Antibody changes against an OsmC family protein

The starting design is an antibody Fv set against a mostly helical face of its target, an OsmC family protein from Aquificota. All structures and binding effects here are computed, not measured.

Target, possibly one domain of the protein: MAEEKTAVIKLTDEGFIGMMENKDFVLNLTNTTFNATDLMLISIGYCFGITVDAYVKHKNLSISNLRINVKGKKHETENRYEKVDIEVSFDGNLTPEQRERIITIGKRGCTVSNSMLKAPEINVILL

Starting design: VH: QVQLQESGPGLVKPSETLSLTCAVSGHIIEIDDDLGWIRQPPGRGLEWIGSIGFLNNIYTNPSLKSRATISVDTSKNQFSLKLNSVTAADTAVYYCAREDDDIIAYAYWGQGTLVTVSS VL: DIQLTQSPSFLSASVGDRVTIICRASQGISSLLAWYQQKPGKAPKLLIYAASRLQSGVPSRFSGSGSGTEFTLTISSLQPEDFATYYCQQTDLYPFTFGQGTKVEIK

Backbone model:
């Protein structure tokens, strides 16, 4: 079954806010030092991280100090990021095979990074 | 010992839906499995059709253009493939396979079942 | 999508020979490559996973190496039962992809 989500971005007198159509929350974007591409990098790391966390909880594995550094490199001449590196560290009494599985599950299961690797169709419609 | 067994009709008419089921024994299907379908036309190479990955997310080969539907039935410990609008080009041996917990590859395969698409 | 190209596509060798099969990926896949052996009428059998790790029950004459975009399967001393077709598969990202296969015949 295909999942469909709608996000709404509004410009208010105080700046931009973000919302999800079916969720009761408001994301305040008005008074920040970060921009849209910072949010993109954070979303990649968050998607990877929640996938890893779900996997380790499912397997009853004990890890601590999960840290995910997401490093984006902007193209020198084009207005886009050309490379994103996800650096992962965590503590735990795990075999090398278990550690490789965790990383692989995180990478395969991240919808955000998968949507970048295989670009979606983007349509702009004036209502 | 983990075993996989394909079942389903060996003959399917053009334009109809190919439907296969893989029964898993010796292992209870979990959300951390990768449960795949792979096919091989006679005399040809292997083609990955799709799989059920972590958290039961479904992935399919774009070459099949949404004709493939993969599902899991945990109550029966089975997963299934439906391929709609088949043609003679879909004639192949169909395999189900499972990625082992600590092995990042398909370690377990069914024996395969030939599905012939013919009128 | 990640294309895998195997070379050679066909190989004829004698019992006792050292056989090398190469798999090249169209982009980096770190070490997430598997090798399978398939005999006529049988399902593929996993030989090597994670580029270099030998699957349980596989003879030690089989070995794998490589990372990134180039990978090698080696059979150190070819045996009569090694007549088969060999496939590489990347397990890094969906869609998973296979190489086109290398058919090994015994002279």
């Amino acid at each position: 079954m295909a999942e469909e989500k709608t996000a709404v971005i509004k410009l208010t007198d105080e700046g931009f806010i973000g919302m999800m159509e079916n969720k009761d929350f408001v994301l305040n974007l008005t008074n920040t030092t970060f921009n849209a591409t910072d949010l993109m990098l954070i979303s990649i790391g968050y998607c990877f991280g929640i996938t890893v966390d779900a996997y380790v909880k499912h397997k009853n594995l004990s890890i601590s100090n999960l840290r995910i550094n997401v490093k984006g490199k902007k193209h020198e001449t084009e207005n886009r990021y050309e490379k994103v590196d996800i650096e992962v560290s965590f503590d735990g009494n795990l075999t090398p095979e278990q550690r490789e599985r965790i990383i692989t599950i995180g990478k395969r299961g991240c919808t955000v990074s998968n949507s970048m690797l295989k670009a979606p169709e983007i349509n702009v419609i004036l209502l | 010992q983990v075993q996989l067994q394909e079942s389903g009709p060996g003959l399917v008419k053009p334009s109809e839906t190919l439907s296969l089921t893989c029964a898993v024994s010796g292992h209870i299907i979990e959300i951390d499995d990768d449960l795949g379908w792979i096919r091989q036309p006679p005399g040809r190479g292997l083609e990955w059709i799709g799989s059920i990955g972590f958290l039961n997310n479904i992935y399919t080969n774009p070459s099949l253009k949404s004709r493939a539907t993969i599902s899991v039935d945990t109550s029966k410990n089975q997963f299934s493939l439906k391929l709609n609008s088949v043609t003679a080009a879909d004639t192949a041996v169909y395999y189900c396979a499972r990625e082992d917990d600590d092995i990042i590859a398909y370690a377990y395969w069914g024996q395969g079942t030939l599905v012939t698409v013919s009128s | 999508d990640i294309q895998l190209t195997q070379s050679p596509s066909f190989l004829s060798a004698s019992v006792g020979d050292r056989v090398t099969i190469i798999c090249r990926a169209s982009q980096g896949i770190s070490s997430l490559l598997a090798w399978y052996q398939q005999k006529p009428g049988k399902a593929p059998k996993l030989l090597i996973y994670a580029a270099s790790r030998l699957q349980s029950g596989v003879p030690s004459r089989f070995s794998g190496s490589g990372s990134g975009t180039e990978f090698t399967l080696t059979i150190s001393s070819l045996q009569p039962e090694d007549f088969a077709t060999y496939y590489c598969q990347q397990t890094d990202l969906y869609p998973f992809t296979f190489g086109q296969g290398t058919k090994v015949e015994i002279k």

Numbering is sequential along each chain. Heavy-chain Phe54 rests on the target's Thr51, Ala54, Tyr55 and Ile105, while acidic heavy-chain residues meet its Lys59, Arg101 and Arg108. Light-chain CDR-L3 lies against target Lys107, Arg108 and Leu117. Each candidate is made from and compared with the incumbent, the best design so far.

1. Does heavy-chain Tyr59→Phe with light-chain Asp92→Ala/Tyr94→His reduce affinity for the target? Prediction: Yes, affinity seems to decrease. In the incumbent, Tyr59 grazes target Arg108, Asp92 forms a salt bridge with target Lys107, and Tyr94 packs on Arg108. Alanine cannot keep that bridge, which may matter, but the candidate has no reliable pose to explain the decline.

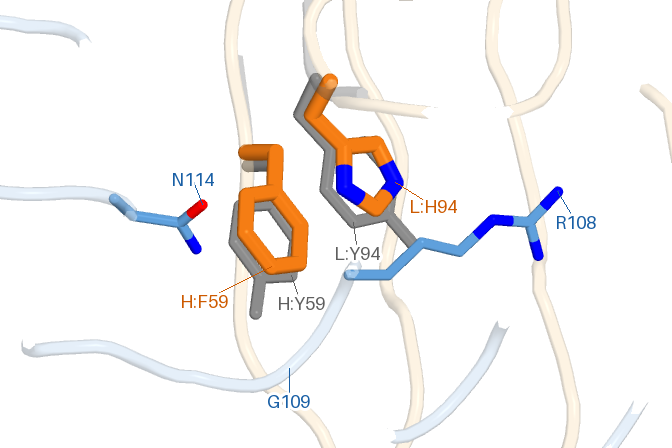
Light-chain Tyr94→His and heavy-chain Tyr59→Phe near target Arg108, Gly109 and Asn114, with old side chains gray, new ones orange and target residues blue. In every panel, a dashed line is a polar contact in that particular model; the text counts only contacts that most of the models share.

2. Is heavy-chain Asp101→Asn with light-chain Thr91→Ser/Phe96→Tyr likely to harm binding? Prediction: No, likely neutral. Uncharged Asn101 loses the salt bridge to target Lys59 and a backbone hydrogen bond to target Arg101. Ser91 keeps its backbone bond to target Arg108, and Tyr96 adds a hydrogen bond there. Gains may offset losses, and the incumbent stays.

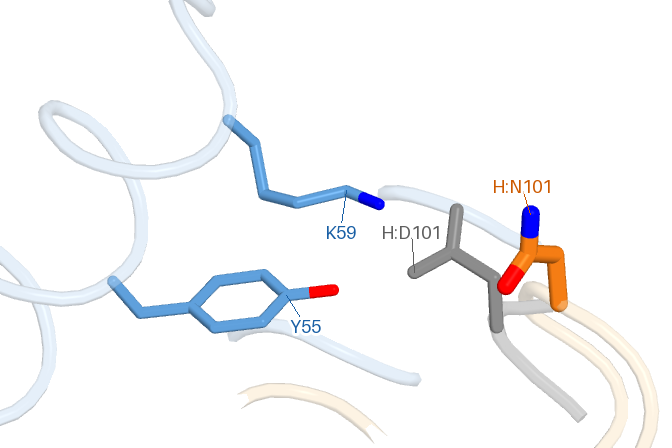
Heavy-chain Asp101→Asn with target Tyr55 and Lys59.

3. Would heavy-chain Phe54→Leu/Asp100→Met with light-chain Tyr94→Ser bind better or worse than the incumbent? Prediction: Far worse. The candidate gives up the rings at Phe54, in CDR-H2, and Tyr94, beside target Arg108; Asp100 only brushes target Arg101. Lost aromatic packing is a plausible cause, but no dependable pose emerges and no single change can be blamed.

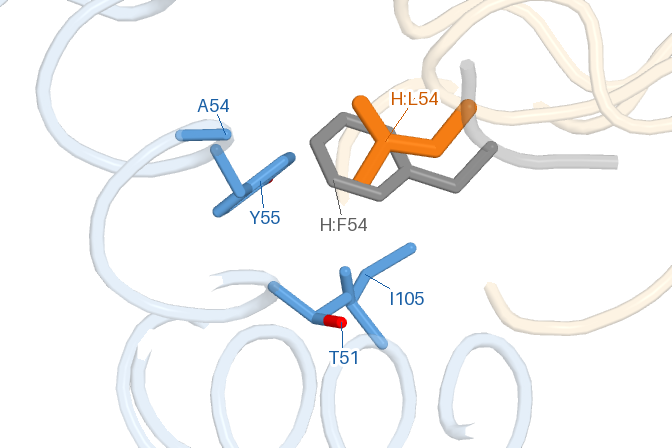
Heavy-chain Phe54→Leu with target Thr51, Ala54, Tyr55 and Ile105.

4. Does heavy-chain Ile31→Phe/Leu55→Met with light-chain Phe96→Lys weaken binding? Prediction: Yes, it seems to. Ile31 ordinarily packs on target His58, Leu55 skims target Ala54, and Phe96 lies against target Arg108. A lysine beside that arginine could be repelled, though the candidate's placement is too uncertain to tell.

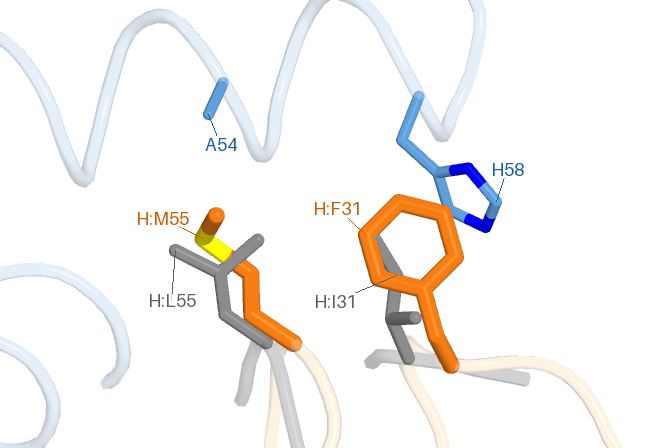
Heavy-chain Ile31→Phe/Leu55→Met with target Ala54 and His58.

5. Is heavy-chain Asp32→Asn/Phe54→Leu with light-chain Leu32→Asn likely to be harmful? Prediction: Yes, likely harmful. Heavy-chain Asn32 still touches target Tyr55 and His58 but loses the bonds to target Lys59 and Arg101. Leu54 retains only target Ile105. A new hydrogen bond from light-chain Asn32 to target Thr104 and a salt bridge from heavy-chain Glu30 to Lys59 apparently fail to compensate.

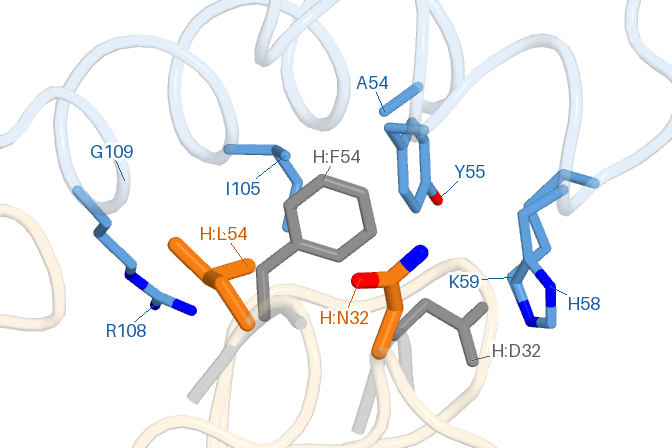
Heavy-chain Asp32→Asn/Phe54→Leu with target residues including Tyr55, His58, Lys59 and Ile105.

6. Would light-chain Tyr94→Trp bind better or worse than the incumbent? Prediction: Better. Where tyrosine packs on target Arg108, tryptophan lies against Lys118 in a target loop and hydrogen-bonds to it through its own backbone. The broad ring probably suits lysine's long hydrocarbon stem. Arg108 gains a salt bridge from heavy-chain Asp34 and a hydrogen bond to its backbone from heavy-chain Tyr59. This candidate becomes the incumbent.

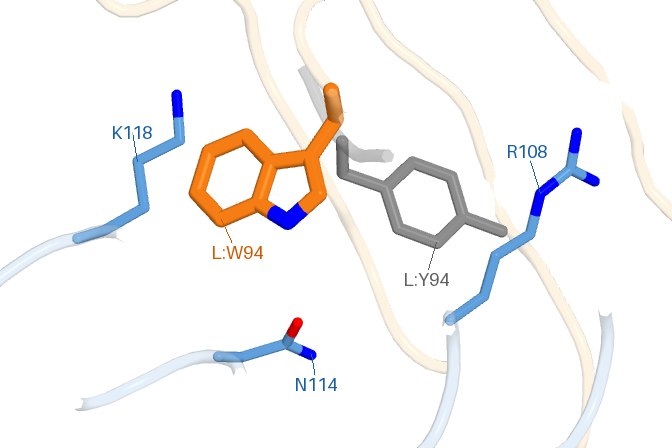
Light-chain Tyr94→Trp with target Arg108, Asn114 and Lys118.

7. Does light-chain Pro95→Ile reduce affinity? Prediction: Yes, affinity seems to decrease. Proline hardly touches target Lys118, and isoleucine makes no lasting contact. However, neighbouring Trp94 loses its hydrogen bond to Lys118, and heavy-chain Asp101 its bridge to target Lys59. Proline's rigid backbone may hold CDR-L3 in a useful shape.

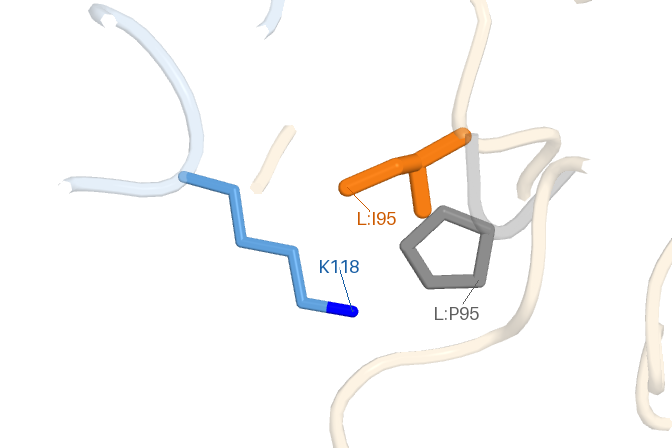
Light-chain Pro95→Ile with target Lys118.

8. Is heavy-chain Asn57→Tyr/Glu99→Ser with light-chain Arg53→Asn likely to harm binding? Prediction: Yes, likely very harmful. In the incumbent, Glu99 pairs with target Arg101 and Arg108, Arg53 pairs with target Glu97 and Glu100, and Asn57 just reaches target Gly109. Removing complementary charges from both chains could explain the drop, but without a trustworthy pose this remains an inference.

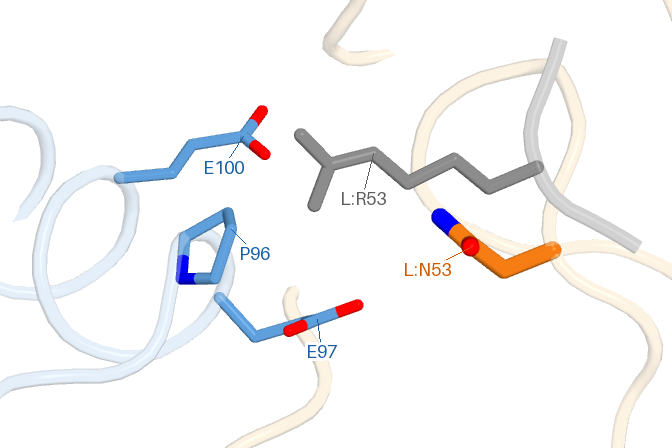
Light-chain Arg53→Asn with target Pro96, Glu97 and Glu100.

9. Would heavy-chain Asp32→Ser/Asp34→Glu/Asn57→Lys bind better or worse than the incumbent? Prediction: Better. In CDR-H1, Ser32 keeps contact with target Tyr55 but lets go of His58 and Lys59. The longer Glu34 preserves the bridge to target Arg108 and also packs on Ile105. In CDR-H2, Lys57 settles against target Gly109 and hydrogen-bonds to its backbone. Added reach may outweigh the lost salt bridge, though the changes share the credit. All three carry forward.

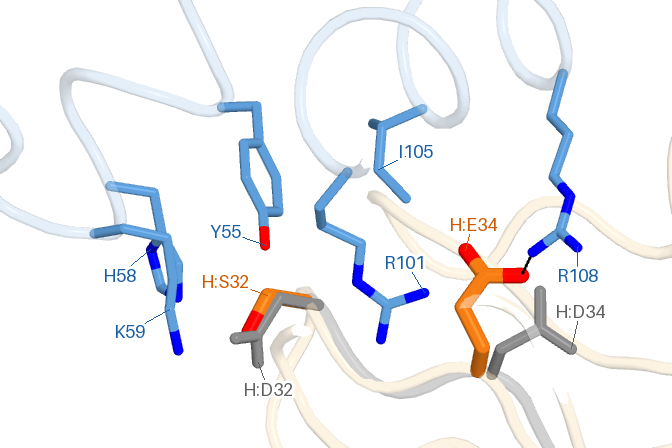
Heavy-chain Asp32→Ser/Asp34→Glu with target residues including Tyr55, Lys59, Ile105 and Arg108.

10. Does heavy-chain Asp101→Glu reduce affinity? Prediction: No, affinity seems steady. Glutamate keeps the salt bridge to target Lys59 and adds packing there, but the backbone hydrogen bond to target Arg101 disappears. This CDR-H3 position appears to accept either acid, and the incumbent keeps aspartate.

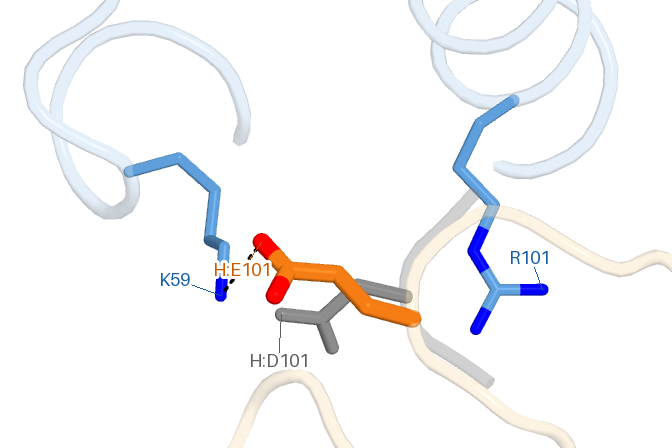
Heavy-chain Asp101→Glu with target Lys59 and Arg101.

11. Is light-chain Phe96→Val likely to be harmful? Prediction: No, likely neutral. The smaller valine loses the ring's contact with target Arg108, and Trp94 loses its hydrogen bond to target Lys118. Meanwhile, light-chain Thr91 and Asp92 gain hydrogen bonds to target Arg108 and Lys107, respectively, perhaps making up the difference. The incumbent stays.

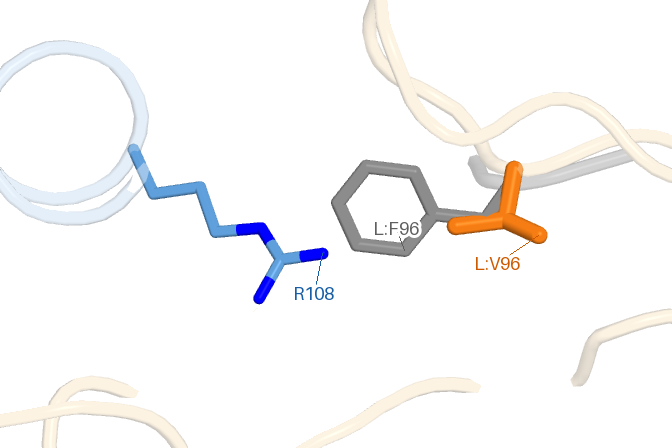
Light-chain Phe96→Val with target Arg108.

12. Would heavy-chain Phe54→Leu/Glu99→Thr/Asp100→Asn bind better or worse than the incumbent? Prediction: Far worse. Threonine cannot reproduce Glu99's salt bridges to target Arg101 and Arg108, and leucine replaces a ring spanning target Ala54, Tyr55, His58 and Ile105. Asp100 has little contact to lose. Either of the first two changes could be responsible; the candidate finds no convincing pose.

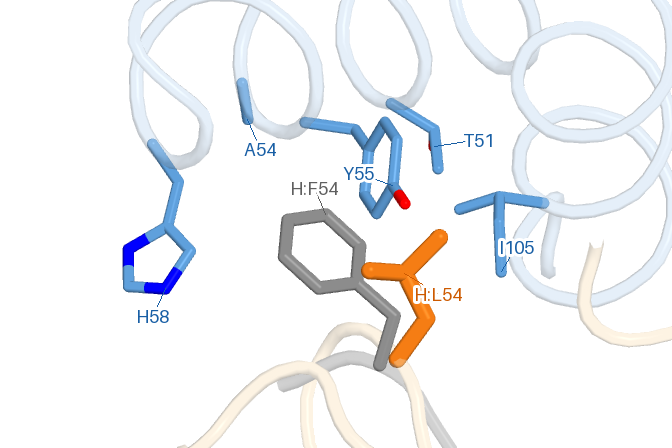
Heavy-chain Phe54→Leu, laid onto the incumbent's pose, with target Thr51, Ala54, Tyr55, His58 and Ile105.

13. Does heavy-chain Glu30→His/Asp102→Trp reduce affinity? Prediction: No, affinity seems to increase. His30 packs on target His58, giving up glutamate's hydrogen bond there and its bridge to target Lys59. In CDR-H3, Asp102 makes only glancing contact, whereas Trp102 spreads across target Lys59, Leu61, Gln98 and Arg101. Covering the leucine and those long side-chain stems plausibly helps, although this candidate cannot separate the changes. Both join the incumbent.

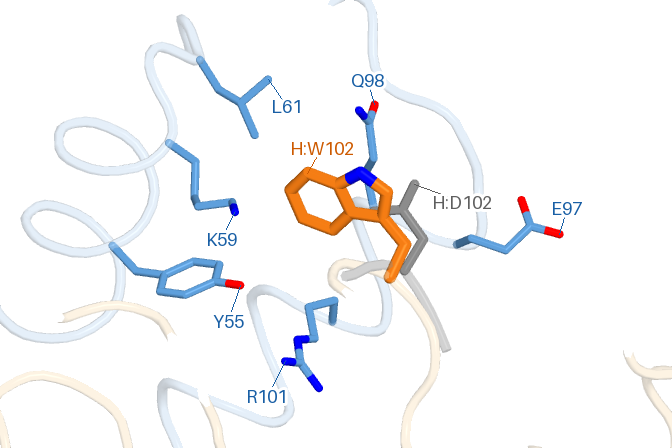
Heavy-chain Asp102→Trp with target residues including Lys59, Leu61, Gln98 and Arg101.

14. Is heavy-chain Ile31→Pro/Ser32→Arg likely to harm binding? Prediction: Yes, likely harmful. Pro31 still packs on target His58 and Arg32 on target Tyr55, but the arginine brings positive charge close to target Lys59. Repulsion may be the cause, and proline might also strain CDR-H1.

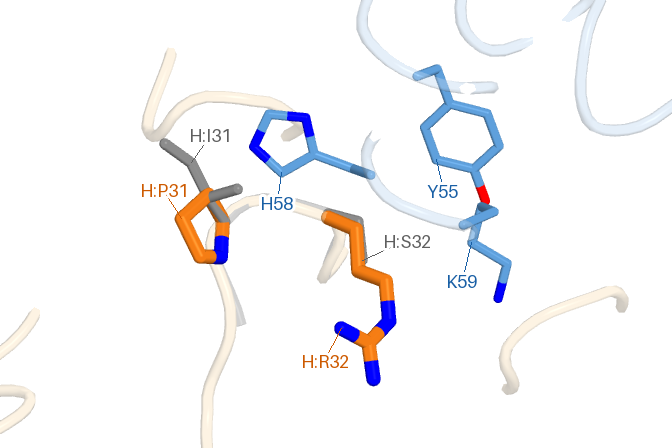
Heavy-chain Ile31→Pro/Ser32→Arg with target Tyr55, His58 and Lys59.

15. Would heavy-chain Phe54→Leu alone bind better or worse than the incumbent? Prediction: Far worse. Leucine still reaches target Thr51, Tyr55 and Ile105 but misses Ala54 and His58, and heavy-chain Lys57 stops packing on target Gly109. A broad, flat ring appears to fill this site between helices in a way leucine cannot. This change may therefore have contributed to the predicted declines in candidates 3, 5 and 12.

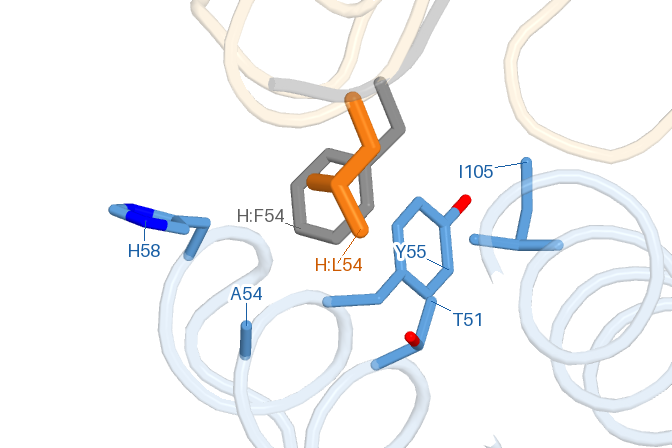
Heavy-chain Phe54→Leu with target Thr51, Ala54, Tyr55, His58 and Ile105.

16. Does heavy-chain Trp102→Asp reduce affinity? Prediction: Yes, affinity seems to decrease. Restoring aspartate trades packing across target Lys59, Leu61, Gln98 and Arg101 for faint contact with Glu97 and Gln98. Light-chain Arg53 also loses its bridge to target Glu100. Because His30 remains, this reversal supports tryptophan's own contribution to candidate 13.

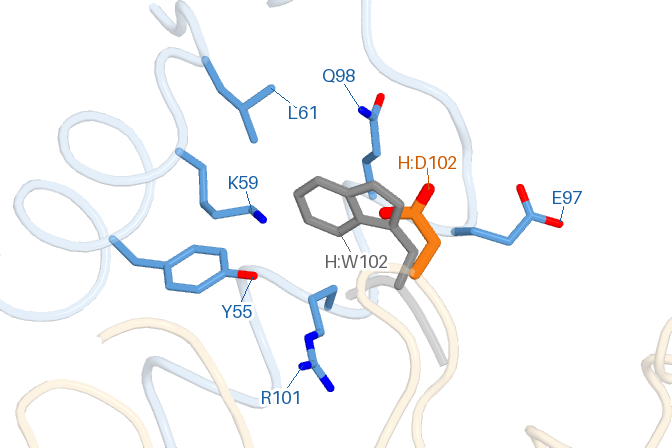
Heavy-chain Trp102→Asp with target residues including Lys59, Leu61, Gln98 and Arg101.

The best design overall is candidate 13, carrying heavy-chain Glu30→His/Asp32→Ser/Asp34→Glu/Asn57→Lys/Asp102→Trp and light-chain Tyr94→Trp. It is predicted to bind far better than the starting design, with moderate confidence in the modelled interface.

Final design: VH: QVQLQESGPGLVKPSETLSLTCAVSGHIIHISDELGWIRQPPGRGLEWIGSIGFLNKIYTNPSLKSRATISVDTSKNQFSLKLNSVTAADTAVYYCAREDDWIIAYAYWGQGTLVTVSS VL: DIQLTQSPSFLSASVGDRVTIICRASQGISSLLAWYQQKPGKAPKLLIYAASRLQSGVPSRFSGSGSGTEFTLTISSLQPEDFATYYCQQTDLWPFTFGQGTKVEIK

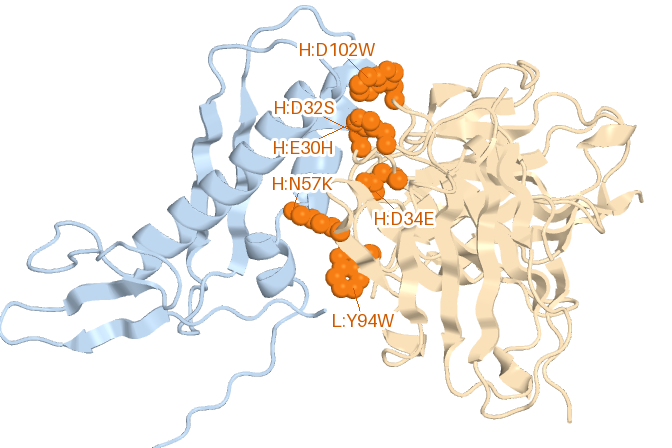
The whole final complex, with the target pale blue, the binder pale orange and side chains that differ from the start as orange spheres.

What does this target want from a binder? The predictions most clearly favor large aromatic side chains: heavy-chain Phe54 on the target patch around Tyr55 and Ile105, heavy-chain Trp102 between target Lys59 and Arg101, and light-chain Trp94 against target Lys118, with Pro95 beside it.

They also favor matched charges, with heavy-chain Glu34 facing target Arg108, heavy-chain Glu99 facing target Arg101 and Arg108, and light-chain Arg53 facing target Glu97 and Glu100. Heavy-chain Ser32 and Lys57 fit too, though all these preferences rest on combined changes. Not every contact appears essential: heavy-chain position 101 accepts either acid, and light-chain position 96 tolerates valine.

The predictions argue against shrinking the rings at heavy-chain positions 54 and 102 or replacing light-chain Pro95 with isoleucine. More tentatively, they discourage removing heavy-chain Glu99's charge or placing a positive side chain next to target Lys59 or Arg108.